Stepwise changes to a 93-residue minibinder against a bacterial phosphodiesterase

The most distinctive residue of this site was an isoleucine on a target helix, which three separate side chains of the starting binder touched at once. Other nonpolar residues lay along the same helical surface, while arginines, a lysine and an aspartate brought charge to the site. The target was a phosphodiesterase from Candidatus Dojkabacteria, and the sequence used may be one domain of it. Every structure and every outcome described here was computed by a prediction model; none was measured, and whether any of these designs truly binds is unknown.

Target sequence: MKTLVIADLHLRNAFDQRLFDFLKNLISDAQQVIINGDLIEGDLAYWQDIFSGKWSKLWELFSKKKSIYILGNHDSDIEIDELKKLNIFSEIGTSYNFIHQDMKVHVEHGHRFTNESPLRSLPRSLLKPVAYVNRIKDSILDQIWPYKGKNKIDYKQLKNAEIETNPEADIFILSHTHQPYADEDEKIYNTGSIRFGFASWITIEDGKVKIHKAKY
Starting binder sequence: MKYDSFVFTFKDKARGYRAMLLATRVKEEDGRAVFEADPIGRSRRRKSETITLPADASAGDLLRKLRELYGDDVKAWVKSEDGEFYAVTPDDQ

Here is the predicted structure of the unmutated complex.
Amino acid sequence: MKTLVIADLHLRNAFDQRLFDFLKNLISDAQQVIINGDLIEGDLAYWQDIFSGKWSKLWELFSKKKSIYILGNHDSDIEIDELKKLNIFSEIGTSYNFIHQDMKVHVEHGHRFTNESPLRSLPRSLLKPVAYVNRIKDSILDQIWPYKGKNKIDYKQLKNAEIETNPEADIFILSHTHQPYADEDEKIYNTGSIRFGFASWITIEDGKVKIHKAKY
Amino acid sequence: MKYDSFVFTFKDKARGYRAMLLATRVKEEDGRAVFEADPIGRSRRRKSETITLPADASAGDLLRKLRELYGDDVKAWVKSEDGEFYAVTPDDQ
């Protein structure tokens, strides 16, 4: 079984054909798809509008696979019971655990290990202008330094916190930082992000966790 | 011109950092486009600045003007029709 793990797409209402074509190729090749948070940019759009809007072809792709949607910090206002009515995802939650060839895999977005921006407490009408500027800045920075992501993470400290709350897991897959990362010895990984023409993602197949990068 | 906003960076020698400003067109008057450029990124006390260009200025013209105003190390990105920002080269039309 091939598992695809993607995250931090930060979709807006506007449809992006180039991104969709790229995602279609990844999704079509997998049997299980895990969307590990921040599928939508909730700071710039209401989740109801995005899921009922122009991305219907992507929802169709997810609905044809065993698709698990893990909520991130930009997805946190999603009402799970209401989203379930759309029949897009097989599961929706804050983490996902599964077994791959006797290895226990734990997947979560990872934002619980970082401080929440105080801006997220603002009413959305005040938040949207700031979030728009931040997205422009992020796009420019990603063009200058592809795959750099957010500030550095102490992965040793992070793994210790993960073991404390998930002692049964053998493999940890995180997201949130937008920085693709792999430590084969400690079995901790980060998907990075897929936006602005730069993609990183993880596949789990044949007992191996692999990290990938591509421009699209 | 085919852009209504751009981002540029330059080395601000007086303040010791690389500045990043987002410029948005605020009016067009008498064949000239007027942009208000606001700092984004690193928090500094840099104030908003006004940049004026011929209304038909190409992306290359923009980069040359910015380098005249802010130095040769300027890099710029213009917002295209798809809403995303793309790097400008000196030869861009």

The isoleucine was target Ile140, and binder Val7, Trp77 and Phe85 packed against it. Trp77 also reached target Ile144, and Phe85 reached target Ile136 while its backbone hydrogen-bonded to target Gln143. Binder Leu22 covered target Ile136, and binder Ile40 lay against target Val133. At the polar edge, binder Lys79 hydrogen-bonded to target Tyr132 and binder Glu84 formed a salt bridge with target Arg12. Each step below altered one or two binder residues and was compared with the current lead, the best design up to that point.

Step 1 made the change Val7Pro in the first strand of the starting design. The interaction made by the Val7Pro variant was predicted to lose much of its strength against the current lead, so the starting design was kept. Val7 had packed on target Ile140; with proline, the model settled on no reliable placement of the binder. Proline lacks the backbone N–H that strands use for pairing, so a disturbed strand is a likely reason.

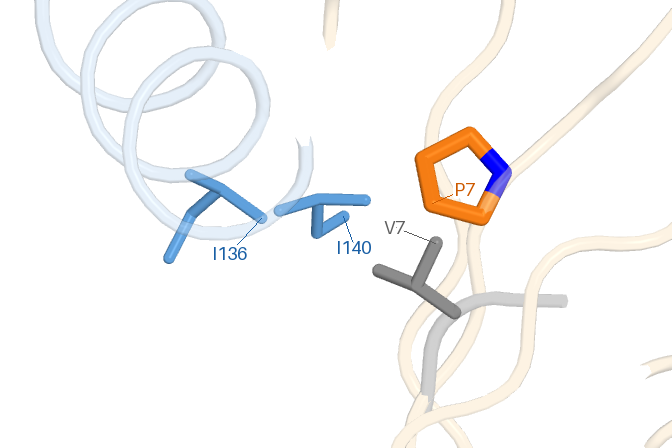
Close-up of Val7Pro, with the old side chain in gray, the new one in orange and target residues Ile136 and Ile140 in blue. Here and below, any dashes link polar atoms that lie close in one sampled model; the text follows the consensus of the predictions, so the two can differ.

Step 2 combined two changes, Leu22Tyr in the second strand and Glu84Gln in the sixth. Owing to Leu22Tyr and Glu84Gln together, the complex was predicted to weaken greatly, and the starting design remained the current lead. Leu22 had packed on target Ile136, and Glu84 had paired with target Arg12. The variant had no dependable predicted pose. Glutamine is neutral and cannot keep a salt bridge, which may have contributed, but this step could not divide the loss between the two changes.

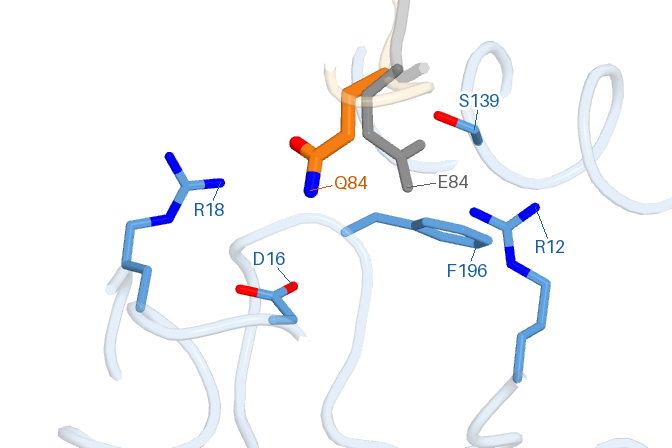
Close-up of Glu84Gln, laid onto the earlier design's pose, with target residues Arg12, Asp16, Arg18, Ser139 and Phe196.

Step 3 made the change Gly83Asp in the sixth strand. Adding Gly83Asp to the binder was predicted to make binding tighter, and the variant became the current lead. Gly83 had made no steady contact with the target. Asp83 formed a salt bridge with target Arg12, and it both packed on and hydrogen-bonded to target Tyr132. Elsewhere, binder Met20 now packed on target Lys137. The likely reason is the new negative charge beside a target arginine.

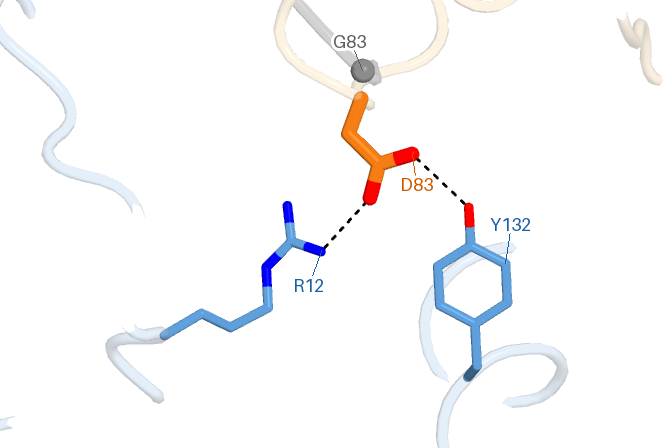
Close-up of Gly83Asp, with target residues Arg12 and Tyr132.

Step 4 made the change Leu22Tyr on its own, now in the design carrying Asp83. The interaction made by the Leu22Tyr variant was predicted to lose a great deal of strength against the current lead, which stayed in place. Leu22 had packed on target Ile136, whereas the tyrosine variant could not be placed with confidence. This isolated a change that had been paired with Glu84Gln in Step 2, and showed it to be costly in the model by itself. Tyrosine is larger than leucine and carries a polar hydroxyl, so it probably suited this nonpolar contact poorly.

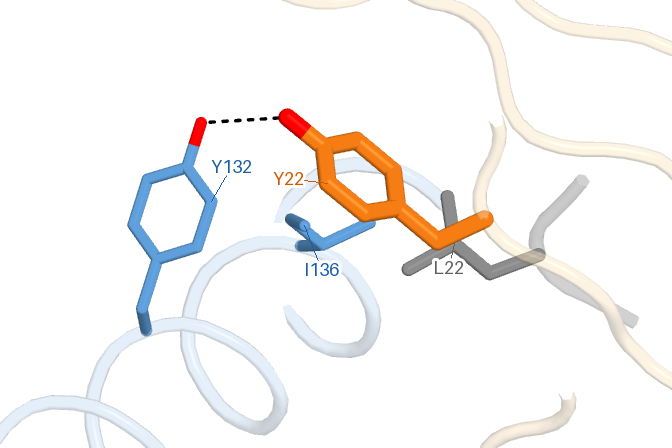
Close-up of Leu22Tyr, with target residues Tyr132 and Ile136.

Step 5 combined Gly41Tyr, in a loop, with Lys79Gln, in the fifth strand. Owing to Gly41Tyr and Lys79Gln together, the complex was predicted to strengthen, and the pair was carried forward as the current lead. Gly41 had only grazed target Lys137; Tyr41 packed on both Lys137 and target Leu141. Residue 79 had been in slight contact with target Tyr132 as lysine, and as glutamine it hydrogen-bonded to that tyrosine. The broad aromatic ring of Tyr41 plausibly supplied contact surface that glycine lacked, but the two changes arrived together and neither can be given the credit alone.

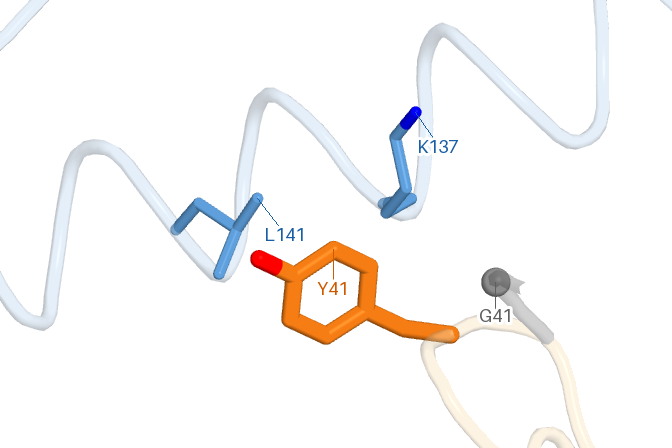
Close-up of Gly41Tyr, with target residues Lys137 and Leu141.

Step 6 made the change Ile40Lys in the loop next to Tyr41. Adding Ile40Lys to the binder was predicted to make binding much weaker, and the current lead was unchanged. Ile40 had packed on target Val133 and Lys137. With lysine, no trustworthy arrangement of the complex emerged. The change replaced a nonpolar side chain with a positive one near a target lysine, so lost nonpolar contact and like-charge repulsion are both reasonable explanations.

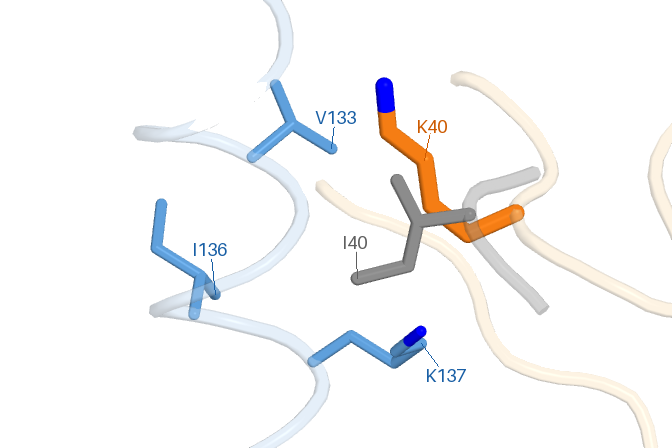
Close-up of Ile40Lys, laid onto the earlier design's pose, with target residues Val133, Ile136 and Lys137.

Step 7 combined Asp82Gln, in a loop, with Glu84Val, in the sixth strand. The interaction made by the Asp82Gln and Glu84Val variant was predicted to lose strength heavily against the current lead, which was retained. Asp82 had made only slight contact with target Arg12. Glu84 had formed salt bridges with target Arg12 and Arg135, although it also sat near the like charge of target Asp16. Neither new side chain had a reliable predicted position. Together the changes removed two negative charges from an arginine-rich edge, a probable cause, though their separate shares were not resolved here.

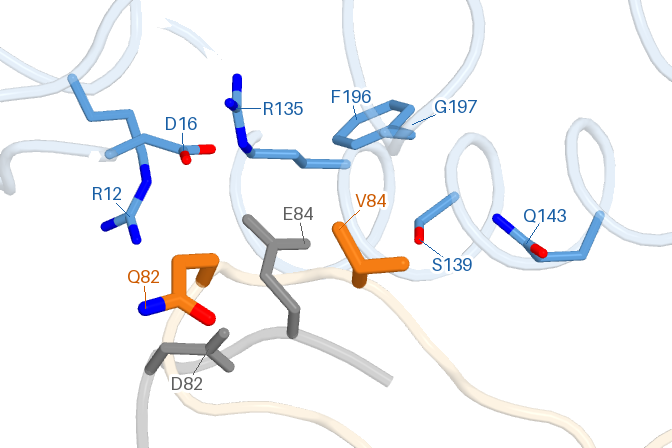
Close-up of Glu84Val and Asp82Gln, with target residues Arg12, Asp16, Arg135, Ser139, Gln143, Phe196 and Gly197.

Step 8 made the change Ile40Trp. Owing to Ile40Trp, the complex was predicted to weaken greatly, and the current lead stood. The isoleucine had packed on target Val133 and Lys137, and the tryptophan variant gave no pose that the model supported firmly. Tryptophan is largely nonpolar, so polarity alone does not account for this result. Its much greater size is the likelier difficulty, which suggests that this position has limits on bulk as well as on charge.

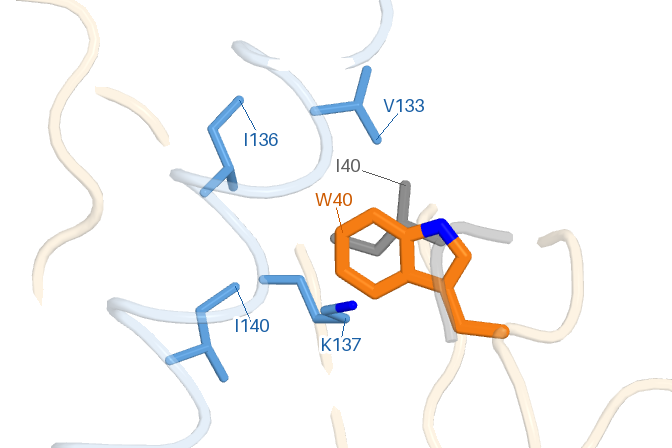
Close-up of Ile40Trp, with target residues Val133, Ile136, Lys137 and Ile140.

Step 9 combined Asp82Gln with Pro90Leu, both in loops. Adding Asp82Gln and Pro90Leu to the binder was predicted to make binding much weaker, and the current lead was kept. Asp82 had touched target Arg12 only lightly; Gln82 packed on target Asp16 instead. Residue 90 had no steady target contact either as proline or as leucine. The loss of a negative charge near Arg12 may have mattered, but the pair left the effect of each change unresolved.

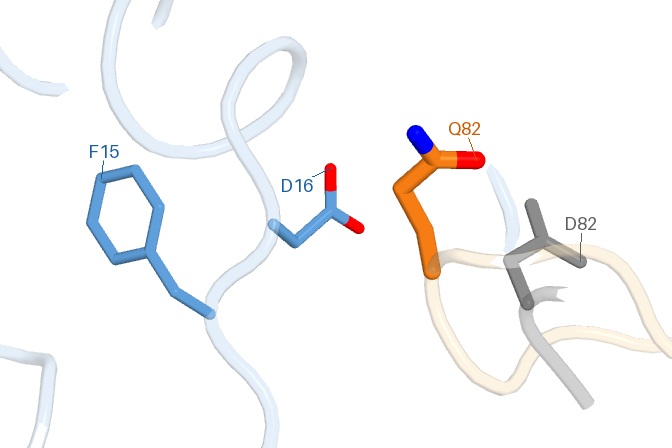
Close-up of Asp82Gln, with target residues Phe15 and Asp16.

Step 10 made the change Asp82Gln alone. The interaction made by the Asp82Gln variant was predicted to lose much of its strength against the current lead, which remained unchanged. The slight contact between Asp82 and target Arg12 gave way to a variant with no confidently predicted placement. This change was therefore enough to cause a large predicted loss without Glu84Val or Pro90Leu. Losing the negative charge is a possible reason, but so light a contact does not fully explain so large an effect.

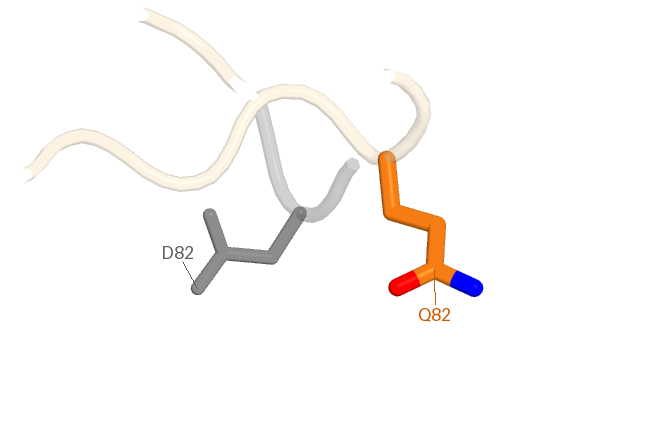
Close-up of Asp82Gln, laid onto the earlier design's pose, with no target residue close enough to be drawn.

Step 11 combined Asp82Asn, in the loop, with Tyr86Phe, in the sixth strand. Owing to Asp82Asn and Tyr86Phe together, the complex was predicted to weaken greatly, and the current lead was not replaced. Asp82 had lightly touched target Arg12, and Tyr86 had lightly touched target Arg18. Afterwards, the model offered no dependable position for either new side chain. Asparagine is close to aspartate in size but neutral, so lost charge could again have contributed. Tyr86Phe removed a hydroxyl, and its own effect was not isolated.

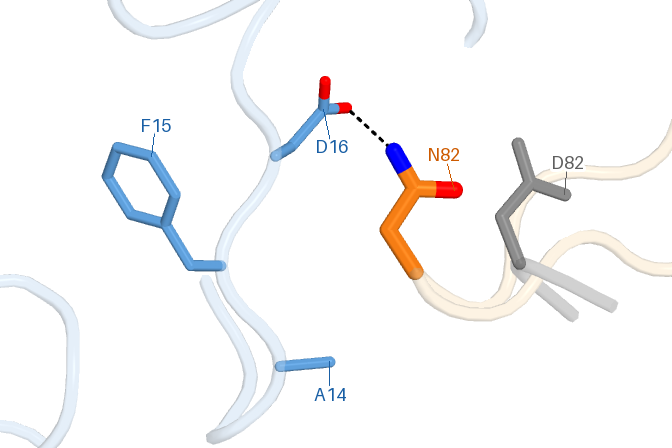
Close-up of Asp82Asn, with target residues Ala14, Phe15 and Asp16.

Step 12 made the change Glu84Val alone. Adding Glu84Val to the binder was predicted to make binding much weaker, and the current lead was retained. Glu84 had paired with target Arg12 and Arg135 while lying near target Asp16, whose charge matched its own. With valine, the predicted pose was no longer reliable. Valine cannot form salt bridges, and the loss suggests that the attraction to the arginines outweighed the unfavorable proximity to Asp16. This change was also sufficient by itself, without Asp82Gln.

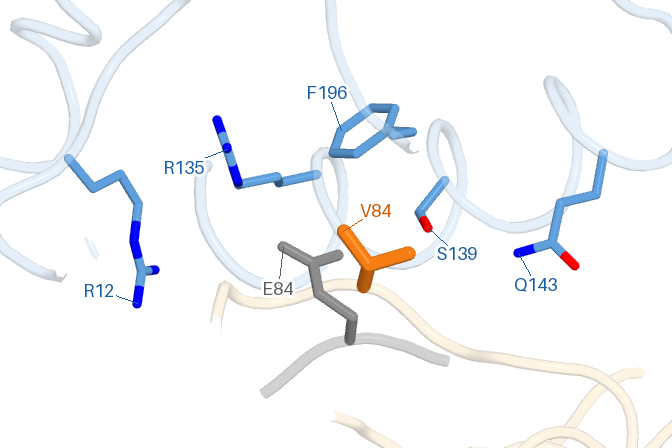
Close-up of Glu84Val, with target residues Arg12, Arg135, Ser139, Gln143 and Phe196.

Step 13 combined Asp83Gly, which restored the starting residue, with Glu84Ser. The interaction made by the Asp83Gly and Glu84Ser variant was predicted to lose strength heavily against the current lead, which was kept. Asp83 had formed a salt bridge with target Arg12, and Glu84 had paired with both Arg12 and target Arg135. No confident arrangement replaced those contacts. Both changes removed negative charge facing arginines, which probably contributed, although the shares of the two could not be separated.

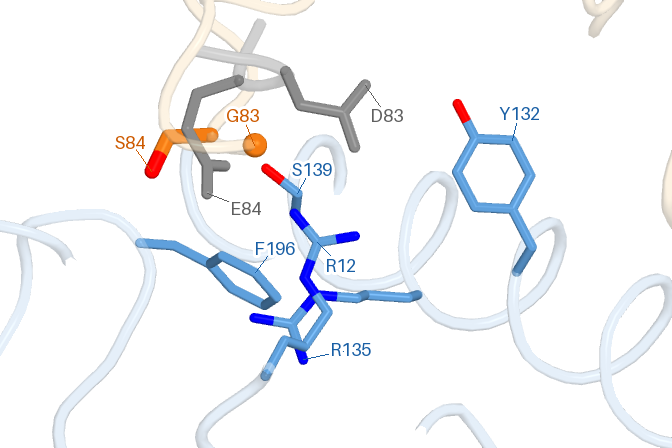
Close-up of Glu84Ser and Asp83Gly, with target residues Arg12, Tyr132, Arg135, Ser139 and Phe196.

Step 14 made the change Ser80Thr in the fifth strand. Owing to Ser80Thr, the complex was predicted to weaken greatly, and the current lead stayed as it was. Ser80 had no steady contact with the target, and the threonine variant had no trustworthy predicted pose. Threonine adds only a methyl group while keeping the hydroxyl. The contacts do not explain why so small a change carried so large a predicted cost.

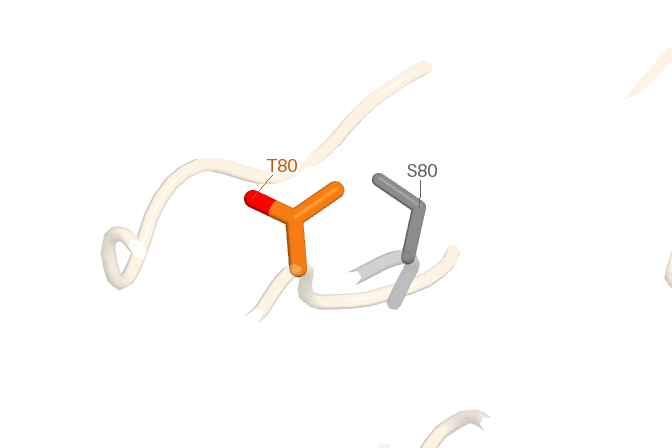
Close-up of Ser80Thr, with no target residue close enough to be drawn.

Step 15 made the change Tyr41Val in the loop. Adding Tyr41Val to the binder was predicted to make binding much weaker, and Tyr41 was retained in the current lead. The tyrosine had packed on target Lys137 and Leu141; valine kept the contact with Lys137 but lost the one with Leu141. Binder Met20 also lost its packing on both of those target residues. Valine is smaller and has no aromatic ring, so reduced contact surface is a sensible explanation.

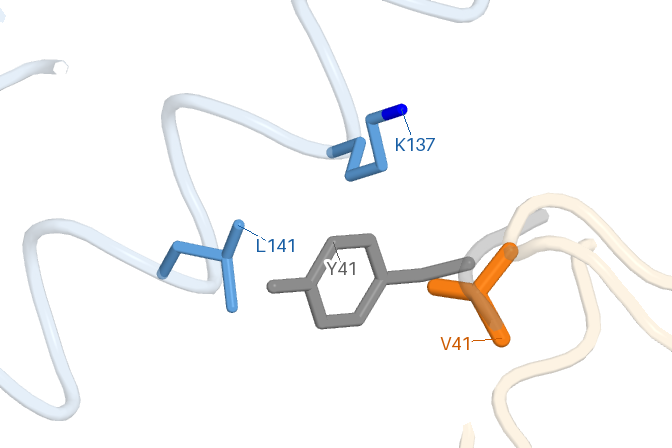
Close-up of Tyr41Val, with target residues Lys137 and Leu141.

Step 16 made the change Met20Ile in the second strand. The interaction made by the Met20Ile variant was predicted to lose much of its strength against the current lead, which was unchanged. Met20 had packed on target Lys137, Ile140 and Leu141, while the isoleucine variant was not placed reliably. Both side chains are nonpolar, so shape is a better candidate than polarity: methionine is longer and more flexible, and may have suited this surface better.

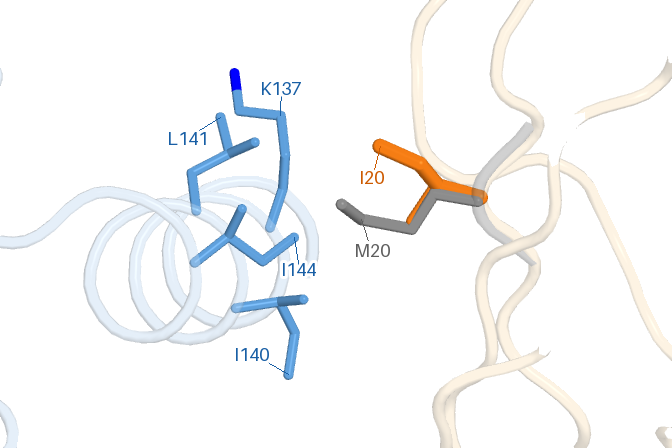
Close-up of Met20Ile, laid onto the earlier design's pose, with target residues Lys137, Ile140, Leu141 and Ile144.

Step 17 made the change Asp38Thr in the third strand. Owing to Asp38Thr, the complex was predicted to strengthen, and the variant became the current lead. Neither Asp38 nor Thr38 made a steady contact with the target. The interface contacts therefore do not explain the gain.

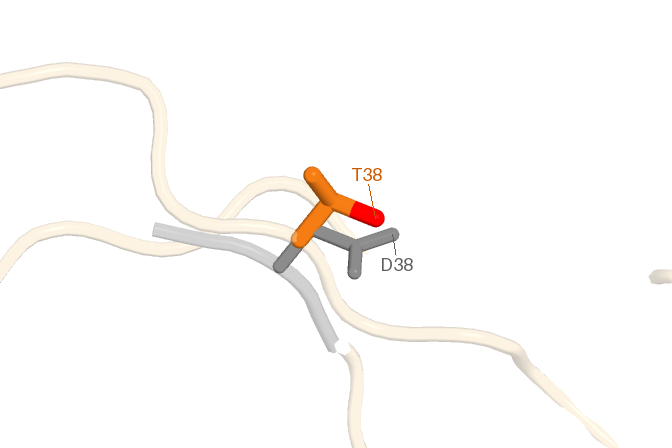
Close-up of Asp38Thr, with no target residue close enough to be drawn.

The best design overall was the one from Step 17, which carried Asp38Thr, Gly41Tyr, Lys79Gln and Gly83Asp. It was predicted to bind far better than the starting design, and the model placed its interface with confidence.

Final binder sequence: MKYDSFVFTFKDKARGYRAMLLATRVKEEDGRAVFEATPIYRSRRRKSETITLPADASAGDLLRKLRELYGDDVKAWVQSEDDEFYAVTPDDQ

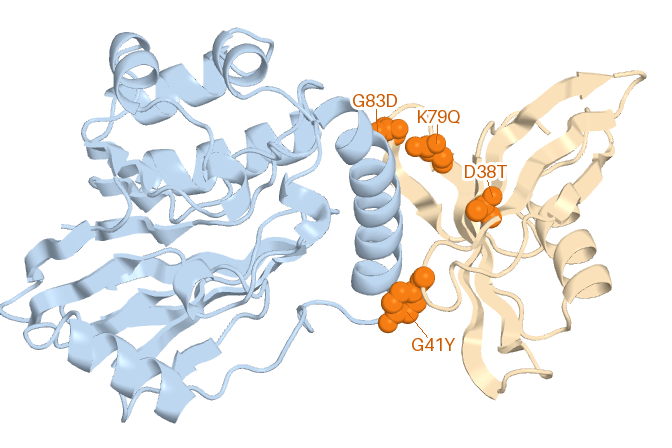
The whole final complex, with the target in pale blue, the binder in pale orange and the side chains that differ from the start shown as orange spheres.

Taken together, the predictions favored a binder with a nonpolar center and a negatively charged edge. At the center, Val7, Met20, Trp77 and Phe85 all packed on target Ile140, and Leu22 and Phe85 covered target Ile136. The tested replacements favored keeping leucine at position 22 rather than tyrosine, and methionine at 20 rather than isoleucine. Proline was strongly disfavored at strand position 7. Trp77 and Phe85 were never varied, so their importance rests on their contacts alone.

In the loop, the predictions favored a mid-sized nonpolar residue at position 40, against target Val133 and Lys137, since both lysine and tryptophan fared far worse. At position 41 they favored tyrosine over valine, with its ring against Lys137 and Leu141. Its advantage over the original glycine was seen only together with Lys79Gln, so the value of Gln79 and its hydrogen bond to target Tyr132 also remains unseparated.

At the charged edge, acidic side chains were favored near target Arg12 and Arg135. Asp83 brought a predicted gain on its own, through a salt bridge with Arg12. Glu84 paired with Arg135 in the final design despite lying near target Asp16, and replacing it with valine alone was very costly; glutamine and serine there were tested only alongside other changes. Asp82 was also best left acidic: glutamine alone was strongly disfavored, and asparagine failed in company with Tyr86Phe, even though the contact at 82 was slight. Finally, the results at Ser80 and Asp38 advise caution away from the interface, where a residue without steady target contact could still shift the prediction strongly, in ways the contacts do not reveal.